Replacing side chains on a minibinder for a Streptomyces Rieske subunit

A surface made largely of loops poses an awkward chemical problem. Prolines and small side chains offer little nonpolar area to cover, while backbone groups, hydroxyls and carboxylates are already well satisfied by water. A binder has to repay the cost of displacing that water. The site considered here, on the Rieske iron-sulfur subunit of the Streptomyces cytochrome bc1 complex, was such a surface.

The target sequence was: MSGSDDLRRRTVLRGAALTPVAGLALTGCAGAEDDRDSSSGTPQPGTALGPESDVPAGGSKVFDQQKVVVSRTEDGALKAWSTVCTHAGCVMTQLEGTTITCGCHGSRFDAANGQVLNPPATVPLTEVPVKVENGKIVTAEAS

The starting design, a helical minibinder of 79 residues, was: MTLEELKEESYRKAEEKEGDEAMIYWYQYGAILNLEKYRESSDPKKRERLLRNLEYQIEQLYKYGRGEFAERMIEEIKQ

Folding the sequences together gives this model.
């Protein structure tokens, strides 16, 4: 019978880092996923993505460093979504028009509204609030 | 059935069926996968994301008449 959690993980491999975040009520421990599976898929508020002119009306653009895809509606509104695929956590970079495709298992999403177009993913993308400041797209606080 | 057996069956049926019926099995498969990843991860932000995904899938399972499956997922999260 495997008993408790990770107490048997006595490798000390990660050093003292195992304890730093233990105090957060909504947090557990650091993940073991590779670098491309972002733990949240959303950057901190106040993160600049790039010029708003990079996203024309009816278009979309992936901002790879921040793992965000931004789309602009025909009436000019910007919408942004995490590029972390909701199926298995792969980071998506394949964008054709407003369709973003996961290279791991072929899930597809509509970058305009975050909705699933093709399985195996079944959950819409997480929205990343954004705004325009001084001609730049910047992540914002969730309301 | 075990969660692994349910996952394999759900995946097989998701590929076999069409339309809404296939999507039901994709929700079942996805819920089990998210539960497994949730149990395996110690990263709090990843666990939060996986729970959010799982809650959405559970909601869809209720909507599509798979309440017993949904309730099993809820019970498994608590353990």
């Amino acid at each position: 019978m495997s008993g408790s959690d990770d107490l048997r993980r006595r490798t000390v491999l990660r050093g003292a880092a195992l304890t730093p975040v233990a105090g957060l009520a909504l947090t557990g421990c650091a993940g073991a996923e590779d670098d491309r599976d972002s733990s949240s898929g959303t950057p901190q508020p106040g993160t600049a993505l790039g010029p708003e002119s990079d996203v024309p009306a009816g278009g979309s653009k992936v901002f790879d460093q921040q793992k965000v895809v931004v789309s602009r509606t025909e009436d000019g509104a910007l919408k942004a979504w995490s590029t972390v695929c909701t199926h298995a956590g792969c980071v998506m970079t394949q964008l054709e028009g407003t369709t973003i495709t996961c290279g791991c298992h072929g899930s597809r999403f509509d970058a305009a509204n975050g909705q699933v177009l093709n399985p195996p993913a079944t959950v819409p993308l997480t929205e990343v609030p954004v705004k325009v400041e001084n001609g730049k797209i910047v992540t914002a606080e969730a309301s | 059935m075990t969660l692994e057996e349910l996952k394999e069956e759900s995946y097989r049926k998701a590929e076999e069926k069409e339309g809404d019926e296939a999507m039901i099995y994709w929700y079942q498969y996805g819920a089990i996968l998210n539960l497994e990843k949730y149990r395996e991860s110690s990263d709090p932000k990843k666990r939060e994301r996986l729970l959010r995904n799982l809650e959405y899938q559970i909601e869809q399972l209720y909507k599509y008449g798979r309440g017993e499956f949904a309730e099993r997922m809820i019970e498994e999260i608590k353990q």

All structures and binding outcomes below were predicted by a model, and none was measured. Each step made one or more replacements in the template, meaning the best design so far, and was compared with it.

At the start, the binder's second helix laid W26 on target P119 and P120, Y27 on T122, L33 on H87 and K37 on A88. From its third helix, N53, Y56 and Q57 gathered around target V123, with Q57 hydrogen bonded to T122. Binder residues from D43 to R49 met a polar stretch of the target that included D37, S39 and S40.

The first step, S41->Q, made the design less likely to bind, by the model. This binder loop position had no lasting contact with the target as either serine or glutamine. The binder nevertheless moved, and its K46 and R49 lost their salt bridges to target D37. The longer side chain may have acted indirectly, by changing the loop that leads into the third helix. The template was kept.

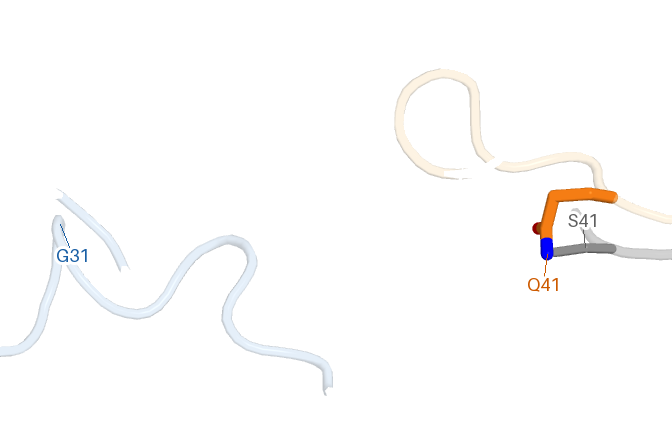
S41->Q near target G31, with the old side chain in gray, the new one in orange and target residues in blue. Here and below, any dashes link polar atoms that lie close in one sampled model; only those that persist from model to model count as bonds in the text.

With Y56->V, binding became far less likely in the model. The tyrosine, on the third helix, had rested against target V123 and P124, and without it the binder could not be placed with confidence. An aromatic ring offers a broad face to valine and proline. Valine probably fell short of that surface, and its branching near the backbone also suits a helix less well. Y56 stayed.

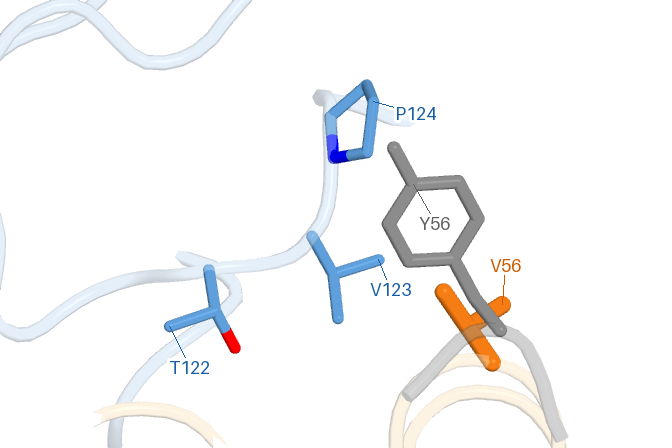
Y56->V beside target T122, V123 and P124.

S42->L left the predicted likelihood of binding about the same. Neither side chain at this loop position engaged the target steadily, although the pose changed. The added nonpolar surface apparently found nothing to cover, and the replacement was not adopted.

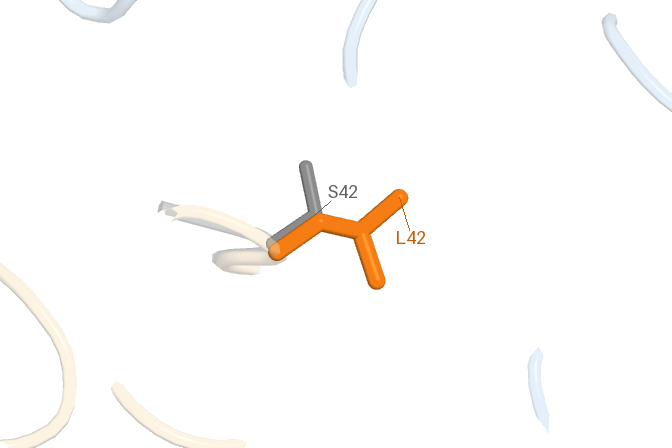
S42->L, with the old binder overlaid on the new pose and no target residue near enough to draw.

K46->L was about as likely to bind as the template, by the model. On the third helix, the lysine had formed a salt bridge with target D37 and leaned on S39. In a shifted pose, leucine only grazed S39. Exposed charge pairs often contribute little because water competes for both partners, which may explain why this one was dispensable. The template did not change.

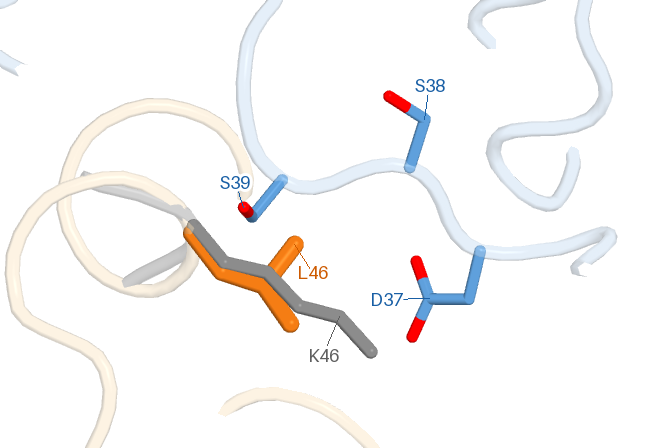
K46->L near target D37, S38 and S39, with the old binder overlaid on the new pose.

After L33->F, the model judged the design more likely to bind. Leucine on the second helix had met only target H87, whereas phenylalanine covered both H87 and A88. Binder K37 gave up its contact with A88, and binder N53 gained a hydrogen bond to the backbone of target T86. The broad, flat ring plausibly fitted the histidine and its small neighbor better, seating the binder so that N53 could reach the same loop. This design became the template.

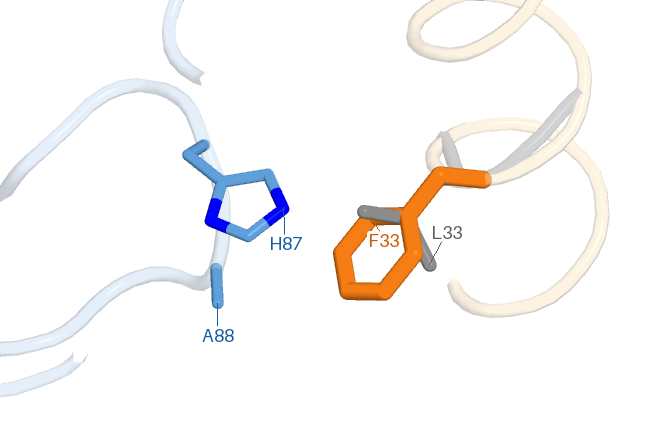
L33->F against target H87 and A88, with the old binder overlaid on the new pose.

F33->L + S42->D + K78->L lowered the predicted chance of binding. The restored leucine only skimmed target H87. Elsewhere the binder gained contacts: D42 brushed target L26, L78 on the fourth helix settled on target V12, and E71 formed a salt bridge with target R9. Losing the ring was a likely cause, given the preceding step, though the other replacements were not tested separately. The new contacts were not enough, and the template stood.

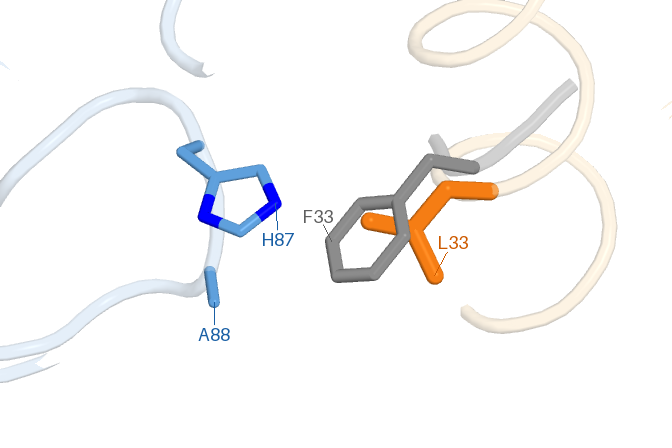
F33->L beside target H87 and A88.

The combination Y27->H + F33->L + K45->Y was far less likely to bind, by the model, and yielded no dependable pose. In the template, Y27 had lain on target T122 and F33 on H87 and A88, while K45 had no steady partner. Changing both aromatic residues of the second helix may have loosened its hold, but this step could not apportion the loss. It was discarded.

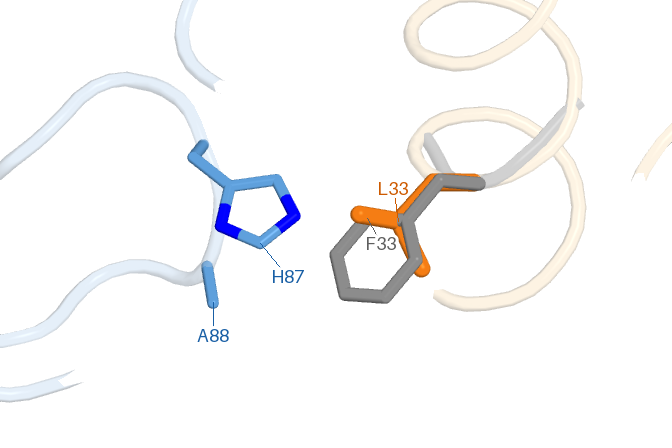
F33->L near target H87 and A88, with the variant overlaid on the earlier design's pose.

Predicted binding became less likely with Y27->M + Y29->F + K78->G. Methionine still lay against target T122, though the binder moved. Y29, also on the second helix, had hydrogen bonded to target H87, which phenylalanine, lacking the hydroxyl, touched only lightly. Position 78 had no steady contact either way, but glycine tends to weaken a helix. Any of these could have contributed, and none was retained.

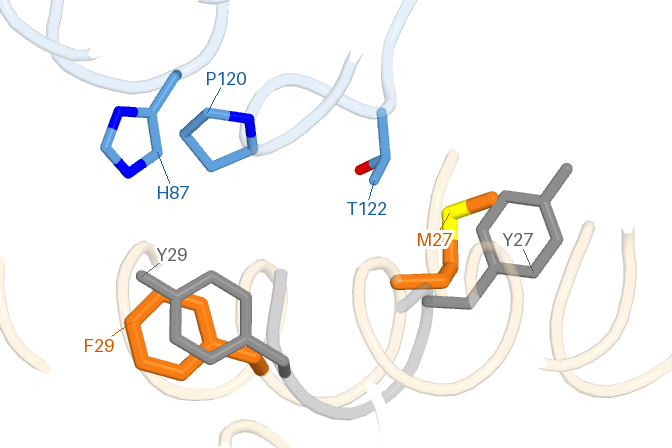
Y27->M + Y29->F with target H87, P120 and T122.

M23->Q + E59->D + I77->L made no appreciable difference to the predicted chance of binding. Binder position 23 brushed target T122 before and after, position 59 had no steady partner, and L77 on the fourth helix just reached target L13. The pose shifted, but these marginal positions seemed to carry little of the interface. The template remained.

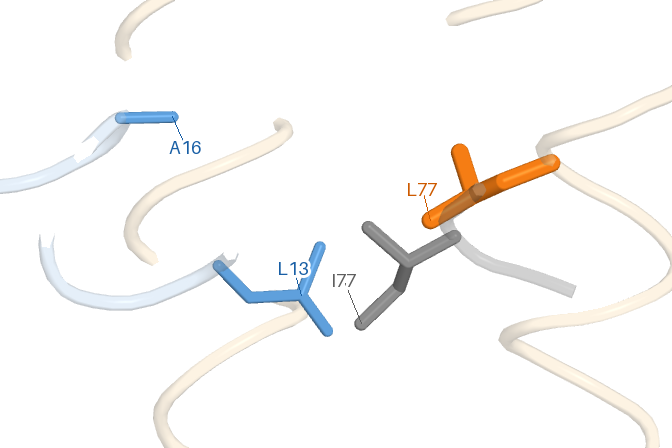
I77->L near target L13 and A16.

By the model, K37->L + S42->L + D43->Q was more likely to bind. K37 had lacked a steady partner in this template, and its leucine successor lightly touched target H87 and A88. In the binder loop, L42 still had no lasting contact, and position 43 traded a glancing touch on target S39 for one on D37 as the pose adjusted. Leucine may have extended the nonpolar patch beside F33, and glutamine may have relieved repulsion from the target's aspartates. S42->L had been neutral alone in the starting design, but no single replacement could be credited here. All were carried into the new template.

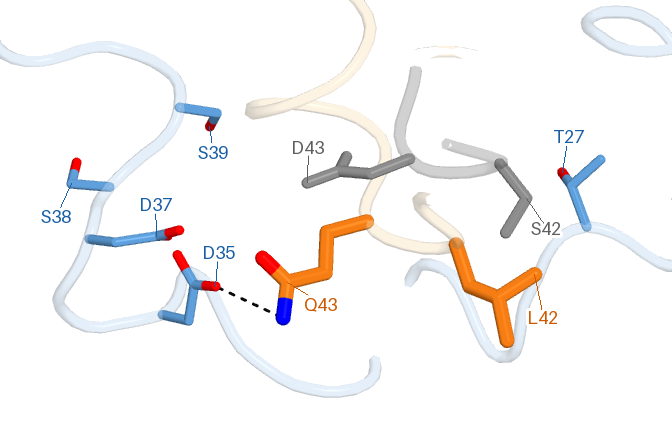
D43->Q + S42->L near target T27, D35, D37, S38 and S39.

K46->E + E55->P + Q57->I sharply reduced the modelled likelihood of binding, and no reliable pose emerged. All of these lay on the third helix. K46 had met target S39 through packing and a backbone hydrogen bond, E55 had rested on L13, and Q57 had hydrogen bonded to T122 while lying against V123. Proline disrupts helices, isoleucine cannot supply a side-chain hydrogen bond, and glutamate would bring negative charge toward an acidic loop. The causes could not be separated, and the template was kept.

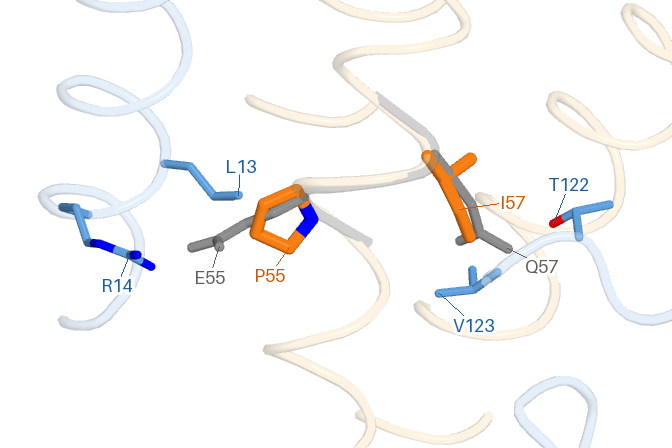
Q57->I + E55->P near target L13, R14, T122 and V123, with the variant overlaid on the earlier design's pose.

Y27->H on its own left the design far less likely to bind in the model. Histidine kept contact with target T122 and even added a hydrogen bond to it, in an altered pose. The contacts therefore did not explain the loss. Perhaps tyrosine's larger, less polar ring covered the threonine better or supported the binder's own fold. Y27 was retained.

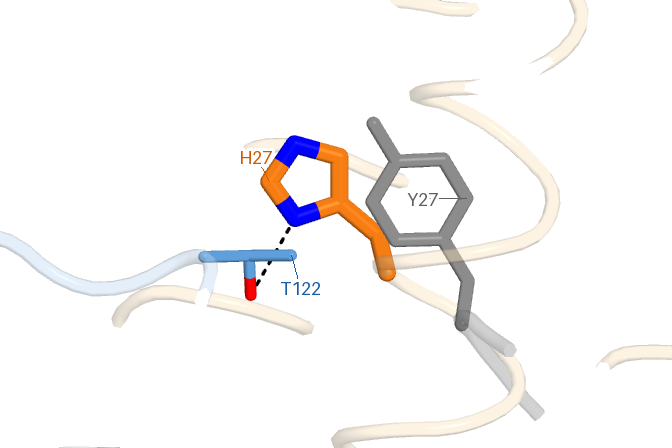
Y27->H against target T122.

The model also found Y29->L far less likely to bind. In this template, the tyrosine only grazed target H87 and P120. Leucine held neither, the binder moved, and binder N53 lost its hydrogen bond to the T86 backbone. Despite its light contact, tyrosine may have helped position the binder over these loops. Y29 stayed in place.

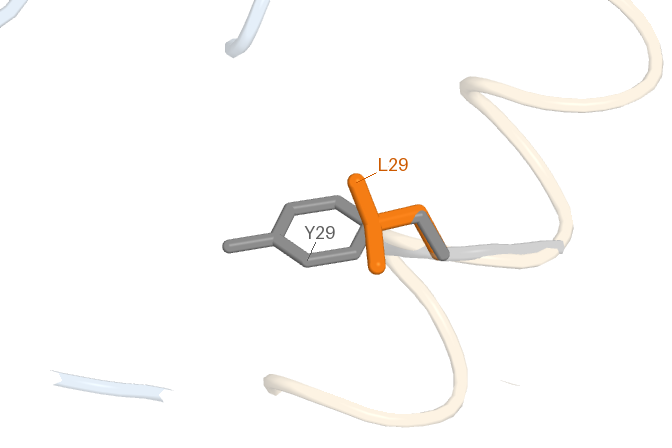
Y29->L, with the old binder overlaid on the new pose and no target residue near enough to draw.

R47->I left the predicted chance of binding essentially unchanged. This third-helix position had no steady target contact with either residue, so exchanging a charge for a nonpolar group probably had little to act on. It was not carried forward.

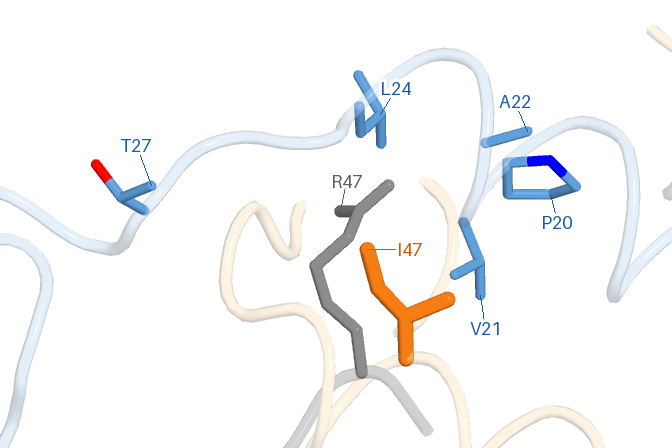
R47->I with target P20, V21, A22, L24 and T27.

For K45->Q + E59->N + I77->W, binding was about as likely as before, by the model. Binder K45 had formed a salt bridge with target D34 and rested on S39. Glutamine gave up the salt bridge but hydrogen bonded to S39 in a shifted pose, while N59 and W77 found no steady partners. One polar contact may simply have stood in for another. The template was left as it was.

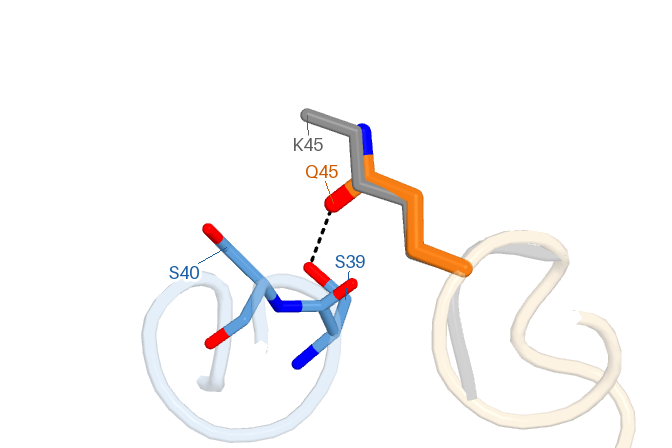
K45->Q near target S39 and S40, with the old binder overlaid on the new pose.

Y27->R made binding less likely in the model. Arginine lay against target T122 and hydrogen bonded to its backbone, and the pose moved. As with histidine, a new hydrogen bond did not make up for losing tyrosine, which suggested that the broad, mostly nonpolar ring mattered more. The replacement was dropped.

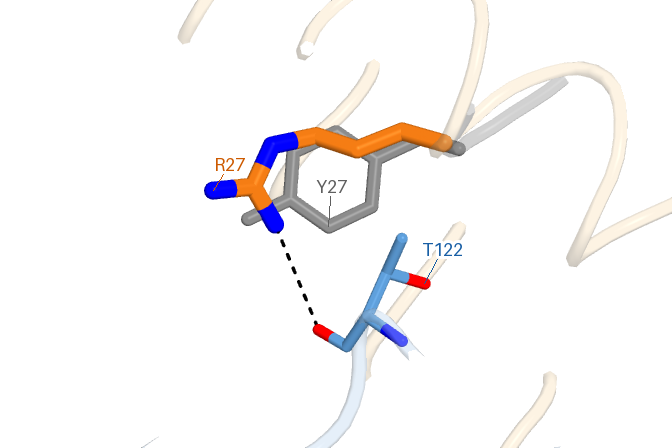
Y27->R against target T122.

The best design overall carried L33->F + K37->L + S42->L + D43->Q. By the model, it was far more likely to bind than the starting design, and its interface was predicted with confidence.

Its sequence was: MTLEELKEESYRKAEEKEGDEAMIYWYQYGAIFNLELYRESLQPKKRERLLRNLEYQIEQLYKYGRGEFAERMIEEIKQ

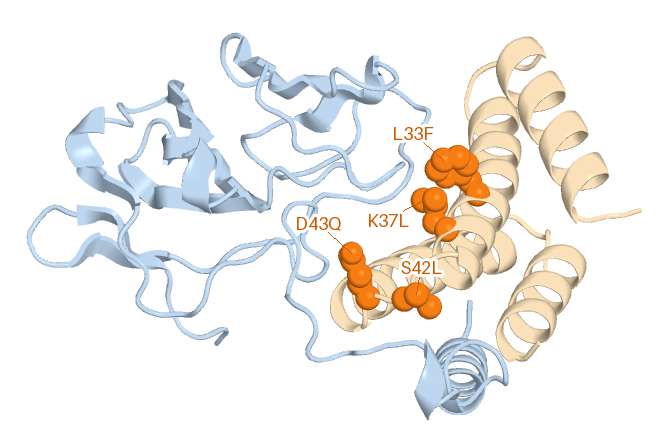
The whole final complex, with the target in pale blue, the binder in pale orange and the side chains that differ from the start as orange spheres.

For this target, the predictions favored aromatic side chains over the loops around H87 and T122: binder F33 on H87 and A88, Y27 on T122, Y56 on V123 and P124, and Y29 near H87 and P120. W26 covered target P119 and P120, though it was never varied. Beside these rings, the binder's amide side chains supplied hydrogen bonds, N53 to the T86 backbone and Q57 to T122, although neither was tested alone. Leucine at binder positions 37 and 42 and glutamine at 43 were favored as a group.

The edges appeared more permissive. Binder K45, K46 and R49 met the target around S39, but the salt bridges at 45 and 46 could be given up with little predicted cost. Binder E55, Y62 and I74 rested on target L13, R9 and V12, respectively, with no isolated test of their worth. The predictions argued against smaller aliphatic residues at binder positions 29, 33 and 56, against histidine or arginine at 27 even when they added a hydrogen bond, and against glutamine at 41. More tentatively, they discouraged proline or glycine within the helices.